# Fitting a nanobody to an exo-alpha-sialidase

An aspartate on a loop of the target, an exo-alpha-sialidase from a Chloroflexota bacterium, places a negative charge beside strands bearing leucine and isoleucine. Here a nanobody is varied against that site. Every structure and outcome reflects how a computer model sees the interface, and none comes from an experiment.

Target sequence: MRFGTTYFVTAYGTTPDGGRGYVFRSSDGGATWGYAAGIPDAALSVAFVTASRWLQVIVPGQSLETTGAGKTWHLDASDYSQAAPITPEVVFGDASTGYATVRGSIQRTEDGGAHWIMIHTPGVSQPG

Starting nanobody: QVKLEESGGGLVQAGRSLRLSCAASEHTSNIDYMGWFRQAPGKERESVAVILWDNGSTSYADSVKGRFTISRDNAKKTLYLQMNSLKPEDTAVYYCAANSGGKGGFDSWGQGTQVTVSS

A model of the two together, with the target as the first chain:
Amino acid sequence: MRFGTTYFVTAYGTTPDGGRGYVFRSSDGGATWGYAAGIPDAALSVAFVTASRWLQVIVPGQSLETTGAGKTWHLDASDYSQAAPITPEVVFGDASTGYATVRGSIQRTEDGGAHWIMIHTPGVSQPG
Amino acid sequence: QVKLEESGGGLVQAGRSLRLSCAASEHTSNIDYMGWFRQAPGKERESVAVILWDNGSTSYADSVKGRFTISRDNAKKTLYLQMNSLKPEDTAVYYCAANSGGKGGFDSWGQGTQVTVSS
């Protein structure tokens, strides 16, 4: 994920006491990389909303949020919901607009992840 | 997966209090967060309260803020929900749920305990 010359990547590893997730940051356009933060839920992808605001969407009805680039995490309420028992893939195009996908289902937020609307996609027989 | 067992439900008059407990099994390796959910008849299951296990950060549904308190006991691996000023609309089956480090999100669920609030 890129914000000007600042880049973020996630890396996941297995340790003797379970899975771990990490965020690495470059401030020089990808020339050098450093450890930025640990990830609260190693089984979930990180949605980078801005350079400092990151989310992990939890089903049902919650998000893990940082506003300090992973220094601390908080729980936020969200109306996100899905029928499938697998985790969504979540991406943001800007600070407000993002998409969550699971199987053939797409949901959109326009308020940074608090409220989500189902988008009906032609040719998909089941949402969610 | 962690095994979760709720207790403390029952019939209570409006304005009174109940405390729910949820015991997590000791063969759990890691718990990242836990929560309470509820489902009233004819309604979808909804989040009530969630707590991050490490730092104690909490989130509450608007309908329970100021009345309900989620807490944990790390030594007993037990989650609590203190429910004060109960209303008839709080009547539901209450579920304990956890992230146990396997599949992401709330991947472990209890059987539920009934809470009935009478006028």

Each candidate is made from, and compared with, the best design so far, called the baseline. Residues are numbered sequentially along each chain, without an antibody numbering scheme.

## CDR3 and CDR2 against the strands

Once p.Phe106Thr is introduced in CDR3, the nanobody is predicted to become a weaker binder. The baseline's Phe106 rests against target Ile58, whereas the candidate cannot be placed reliably on the target. Threonine, smaller and partly polar, probably cannot supply the ring's nonpolar surface. Phe106 stays.

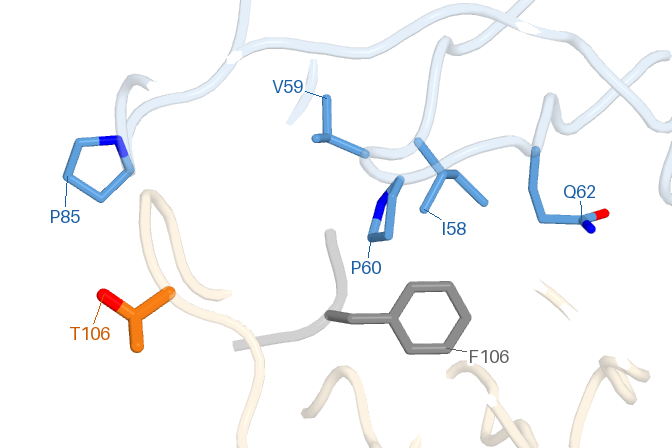
The p.Phe106Thr mutation is overlaid on the baseline pose, with the old side chain gray, the new one orange and target residues, including Ile58, Pro60 and Gln62, blue. Only one of the repeated predictions is pictured each time, with dashes for its possible hydrogen bonds; the discussion ignores those that don't recur across predictions.

The CDR2 mutation p.Leu52Glu appears to impair predicted binding severely. Binder Leu52 lies against target Leu64 and Leu75, and with glutamate no convincing complex emerges. Burying a charge between two leucines would strip it of water without offering a partner, a likely reason for the loss. The baseline is unchanged.

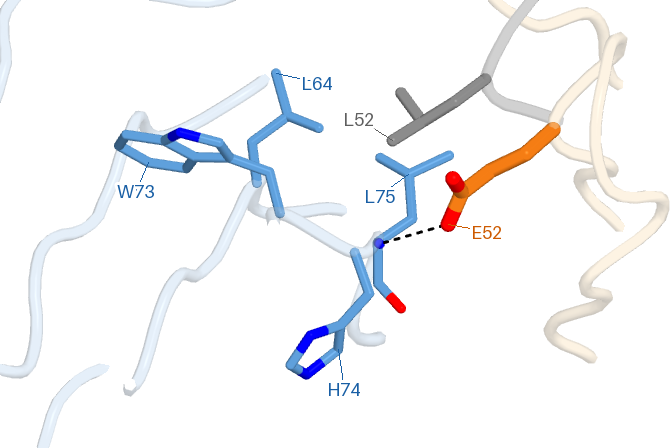
The p.Leu52Glu mutation is shown with target Leu64, Trp73, His74 and Leu75.

The binder bearing p.Ser59Leu in CDR2 and p.Gly102Asp in CDR3 outperforms the baseline in the prediction. Binder Ser59 hydrogen-bonds to target Gln62 and touches Leu75; leucine gives up that bond but extends across target Leu75, Asp76 and Ala77. Binder Gly102 only grazes target Ala43, and its replacement makes no lasting contact. The broader packing is a plausible source of the gain, although neither mutation is tested alone. Both are carried forward.

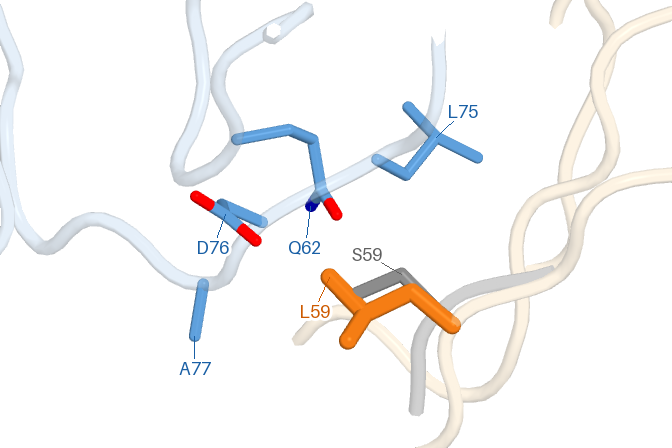
The p.Ser59Leu mutation is shown with target Gln62, Leu75, Asp76 and Ala77.

## Around the target's Asp41 loop

Once p.Asp32Ile is introduced in CDR1, the nanobody is expected to bind more tightly. Binder Asp32 touches target Pro40 but holds its negative charge close to that of target Asp41. Isoleucine packs against both residues, and relief of the repulsion probably explains the gain, even though binder Leu52 loses a contact with target His74. This candidate becomes the baseline.

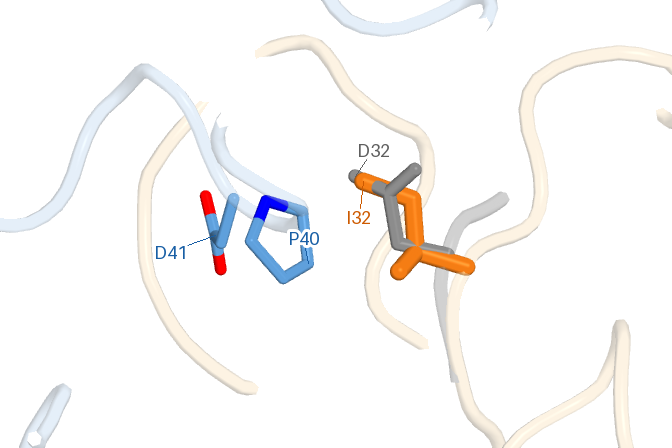
The p.Asp32Ile mutation is shown beside target Pro40 and Asp41.

Together, p.Tyr33Asp in CDR1 and p.Ser57Met in CDR2 appear to impair modelled binding greatly. Binder Tyr33 hydrogen-bonds to target Asp41 and lies against Ile58 and Leu64, while binder Ser57 touches target His74 and bonds to the backbone of Leu75. The candidate has no dependable binding geometry. Aspartate would remove the ring and face a like charge, but methionine may share the responsibility. Neither is kept.

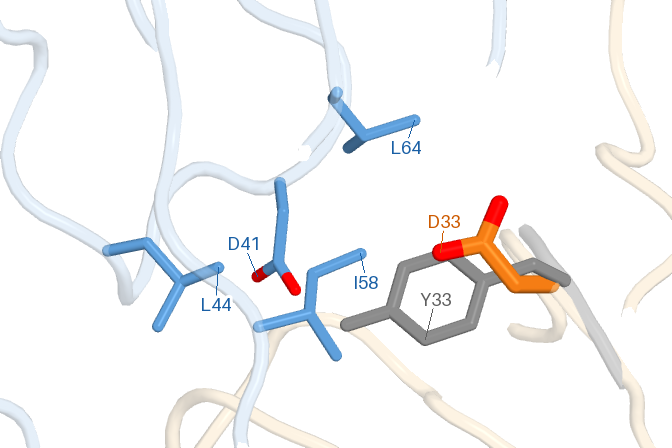
The p.Tyr33Asp mutation is overlaid on the baseline pose near target Asp41, Ile58 and Leu64.

The binder bearing p.Gly104Glu in CDR3 is predicted to underperform the baseline by a wide margin. Glycine brushes target Asp41, Ala43 and Leu44. Glutamate packs against Leu44, but binder Gly105 loses its backbone hydrogen bond to target Asp41, and binder Phe106 loses contact with target Gln62. The added side chain may shift CDR3, with repulsion from Asp41 compounding the cost. Glycine stays.

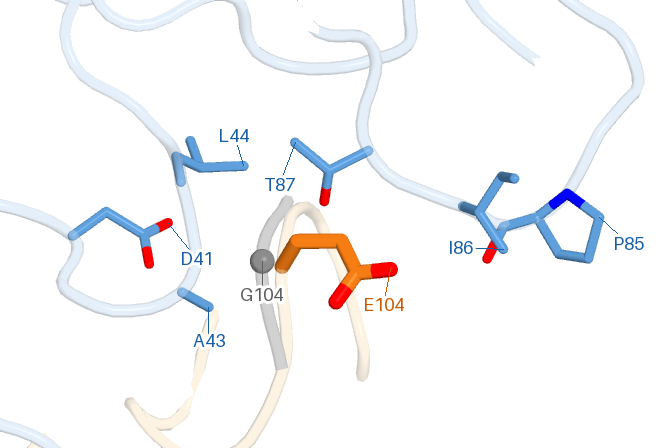
The p.Gly104Glu mutation is shown with target Asp41, Ala43, Leu44 and Thr87.

Once p.Tyr33Phe is introduced, the nanobody becomes a weaker binder in the model. Phenylalanine preserves the packing against target Ile58 and Leu64 but cannot hydrogen-bond to Asp41. Because the two side chains differ only by a hydroxyl group, this comparison suggests that the bond itself contributes. Tyrosine is retained.

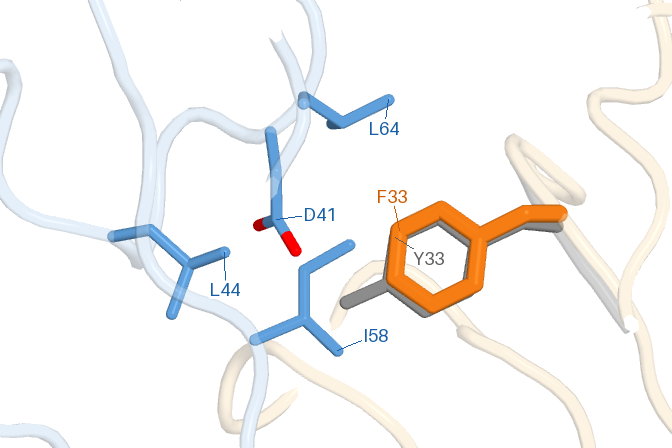
The p.Tyr33Phe mutation is shown with target Asp41, Ile58 and Leu64.

## The leucine patch and CDR3

The pair p.Leu52Ile in CDR2 and p.Asn99Ser in CDR3 appears to improve predicted binding. Isoleucine keeps the contacts with target Leu64 and Leu75 and trades Trp73 for His74. Binder Asn99 hydrogen-bonds to target Asp41, which serine hardly reaches, and binder Ser57 also loses its bond to the backbone of target Leu75. Isoleucine's branching may fit the patch better, but the contacts neither clearly explain the gain nor assign it to one mutation. Both enter the baseline.

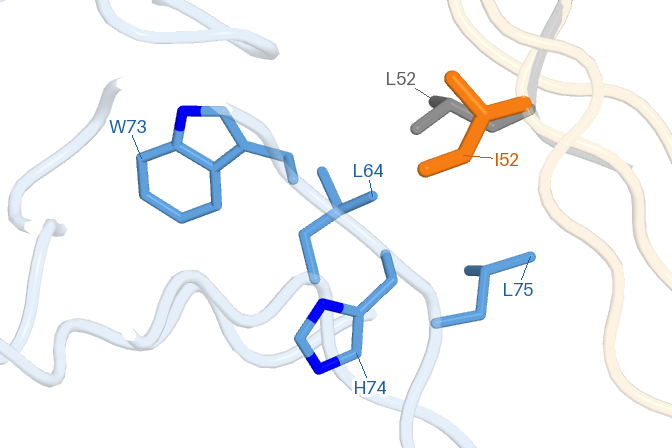
The p.Leu52Ile mutation is shown with target Leu64, Trp73, His74 and Leu75.

The binder bearing p.Ile52Asn falls far below the baseline in computed binding. Isoleucine covers target Leu64, His74 and Leu75; with asparagine, the nanobody's placement becomes uncertain. Asparagine is uncharged and not much smaller, so polarity seems enough to spoil the fit against these leucines. Isoleucine stays.

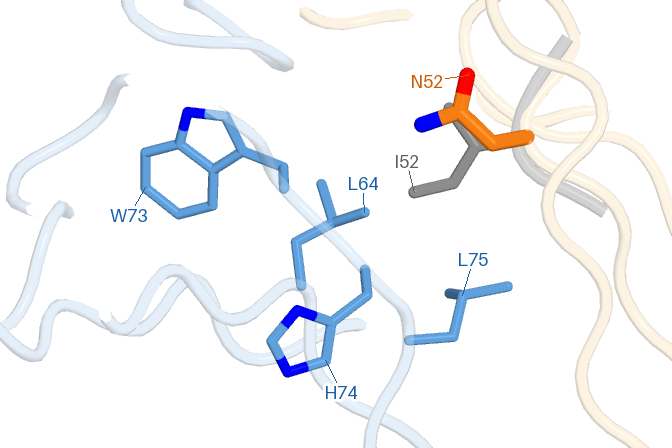
The p.Ile52Asn mutation is overlaid on the baseline pose near target Leu64, His74 and Leu75.

Once p.Ser100Leu is introduced in CDR3, the nanobody is predicted to bind neither more tightly nor more weakly. Neither side chain makes a persistent contact with the target, so the extra nonpolar surface presumably has nothing to cover. The baseline keeps serine.

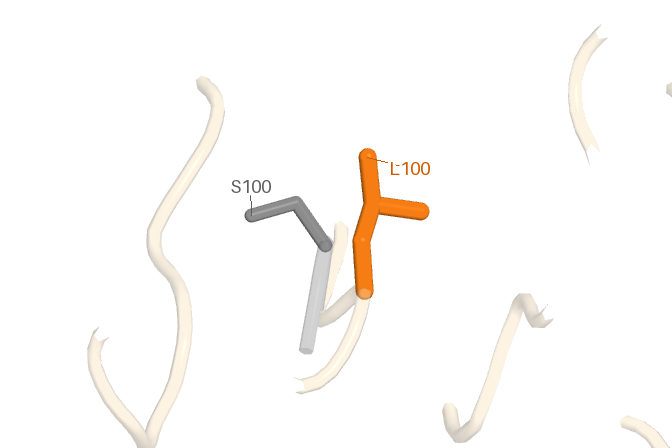
The p.Ser100Leu mutation is shown with no target residue near enough to draw.

Combining p.Ile51Asn in CDR2 with p.Gly104Tyr in CDR3 appears to impair modelled binding. Binder position 51 only skims target Leu75, before and after. Where glycine makes glancing contacts, tyrosine packs widely, against target Leu44, Val59, Gln82 and Pro85 through Pro88. Binder Ser57 also regains its bond to the backbone of target Leu75. Yet the backbone bond from binder Gly105 to target Asp41 disappears, as it does with glutamate at 104, and may be worth more than the added contacts. Neither mutation is kept.

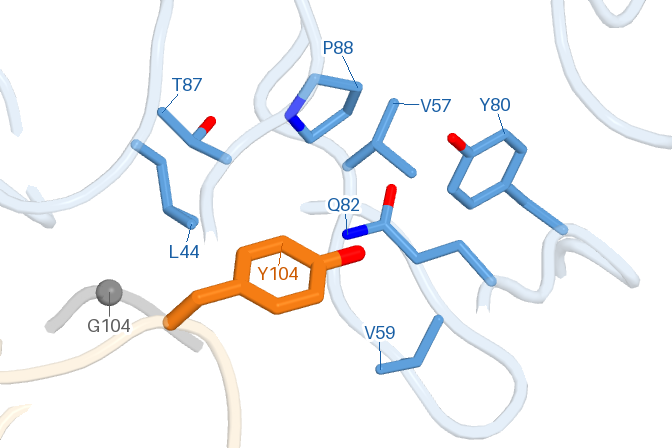
The p.Gly104Tyr mutation is shown with target Leu44, Val59, Gln82, Thr87 and Pro88.

## Contacts spanning the loop and strands

The binder bearing p.Tyr33Asn greatly underperforms the baseline in the prediction. Tyrosine links target Asp41 with Ile58 and Leu64, while the candidate settles into no trustworthy arrangement. Asparagine can donate a hydrogen bond, but probably lacks the reach and nonpolar surface to serve both parts of the site. The baseline stands.

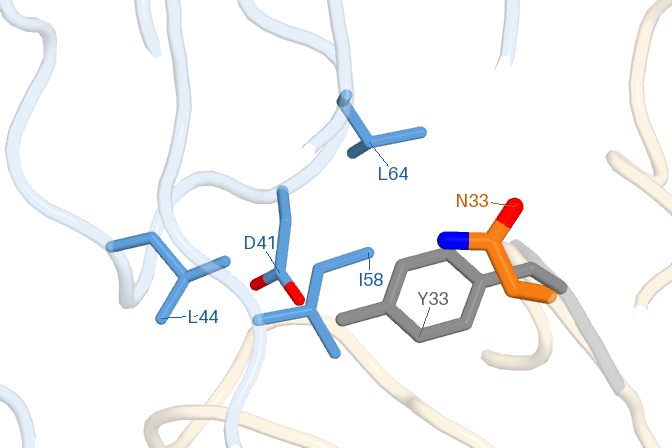
The p.Tyr33Asn mutation is overlaid on the baseline pose near target Asp41, Ile58 and Leu64.

Once p.Ser57His and p.Ser99Asp are introduced, the nanobody is expected to be a much weaker binder. In the baseline, binder Ser57 rests on target His74 and binder Ser99 lightly touches target Asp41. The candidate's contacts cannot be assigned with confidence. The new aspartate may repel Asp41, or the new histidine may crowd His74; the pair cannot distinguish these explanations. Both serines stay.

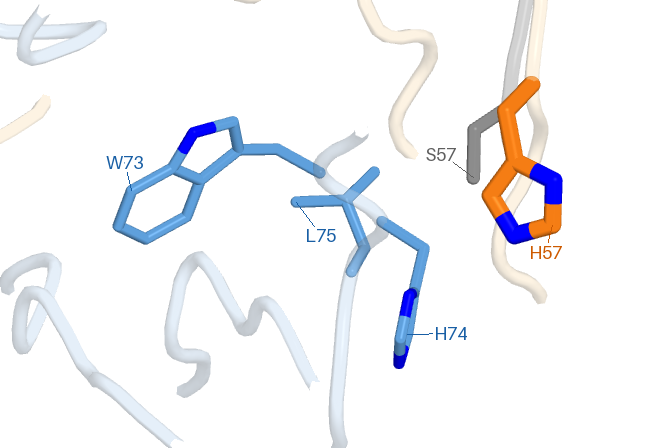
The p.Ser57His mutation is overlaid on the baseline pose near target Trp73, His74 and Leu75.

Pairing p.Ile51Phe with p.Gly104Tyr appears to impair computed binding. Phenylalanine, like isoleucine, scarcely meets target Leu75. Tyrosine again spreads over target Leu44, Thr87 and their neighbours, binder Ser57 recovers its hydrogen bond, and binder Gly105 loses its bond to target Asp41. The same pattern with two very different residues at 51 implicates the tyrosine, although it is never tested alone. The candidate is set aside.

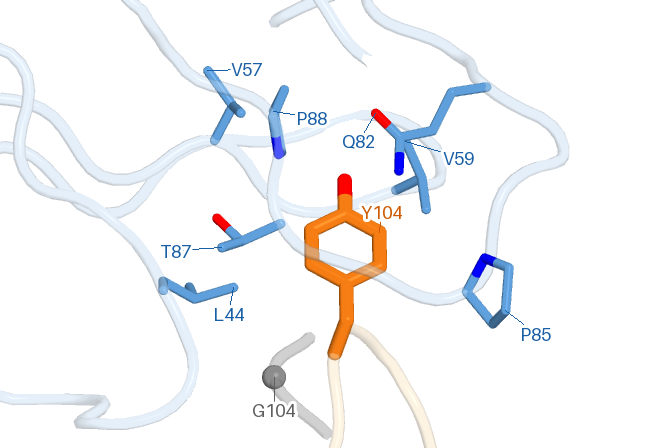
The p.Gly104Tyr mutation is shown with target Leu44, Val59, Gln82, Pro85 and Thr87.

The binder bearing p.Tyr33Gln in CDR1 and p.Asn55Tyr in CDR2 is predicted to perform far worse than the baseline. Binder Tyr33 engages target Asp41, Ile58 and Leu64, and binder Asn55 hydrogen-bonds to the backbone of target Trp73. With both replaced, no reliable complex is found. Losing the ring at 33 fits the earlier results, but the effect at 55 remains unresolved. Neither is adopted.

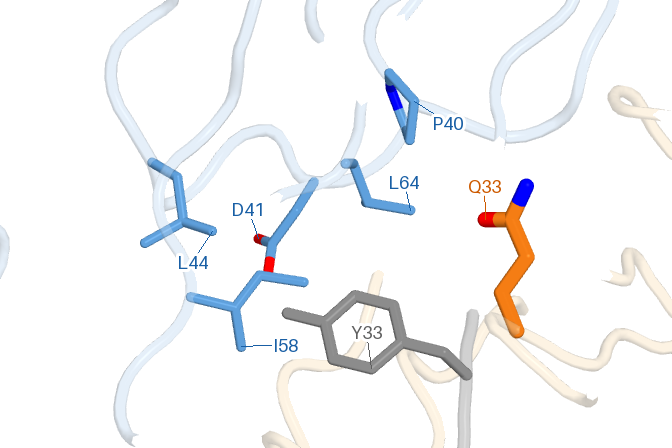
The p.Tyr33Gln mutation is shown with target Pro40, Asp41, Ile58 and Leu64.

Once p.Ile52Ser is introduced, modelled binding becomes much weaker. In place of isoleucine's packing against target Leu64, His74 and Leu75, serine makes only faint contact with Leu75. Binder Leu59 also loses its hold on that leucine. Binder Ser57 regains its hydrogen bond to the target backbone, apparently too little to offset the lost packing. Isoleucine is retained.

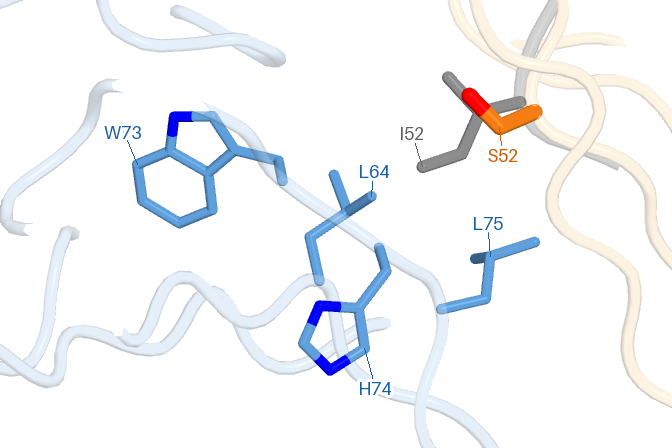
The p.Ile52Ser mutation is shown with target Leu64, Trp73, His74 and Leu75.

## The whole interface

The best design carries p.Asp32Ile, p.Leu52Ile, p.Ser59Leu, p.Asn99Ser and p.Gly102Asp. It is predicted to bind far better than the starting nanobody, and its interface is modelled with confidence.

Final sequence: QVKLEESGGGLVQAGRSLRLSCAASEHTSNIIYMGWFRQAPGKERESVAVIIWDNGSTLYADSVKGRFTISRDNAKKTLYLQMNSLKPEDTAVYYCAASSGDKGGFDSWGQGTQVTVSS

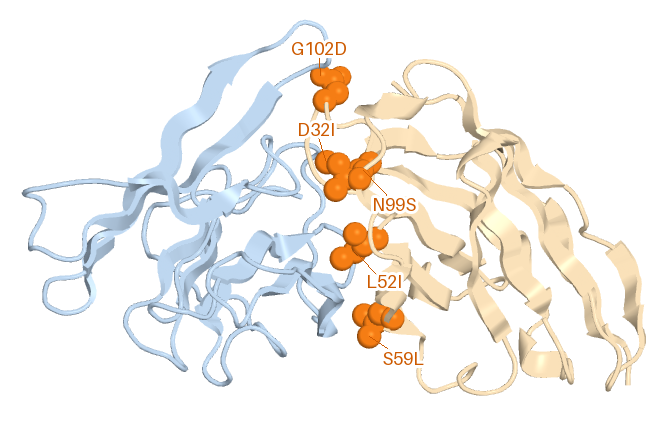
The final complex shows the target in pale blue and the binder in pale orange, with side chains that differ from the start as orange spheres.

Around target Asp41, the predictions favor hydrogen-bond donors and an absence of negative charge. Binder position 33 needs tyrosine's hydroxyl for that aspartate and its ring for target Ile58 and Leu64. Binder position 32 does better with isoleucine than aspartate, and glycine at 104 preserves the backbone bond from Gly105.

Across the neighbouring surface, they favor nonpolar packing: isoleucine or leucine at binder position 52, phenylalanine at 106 and, less certainly, leucine at 59. The binder's framework residues Phe37 and Trp109 cover target Pro60, though neither is varied. The changes to avoid are polar residues at binder position 52, acidic residues near target Asp41, and added bulk that gains contacts at the expense of the backbone hydrogen bond to that aspartate.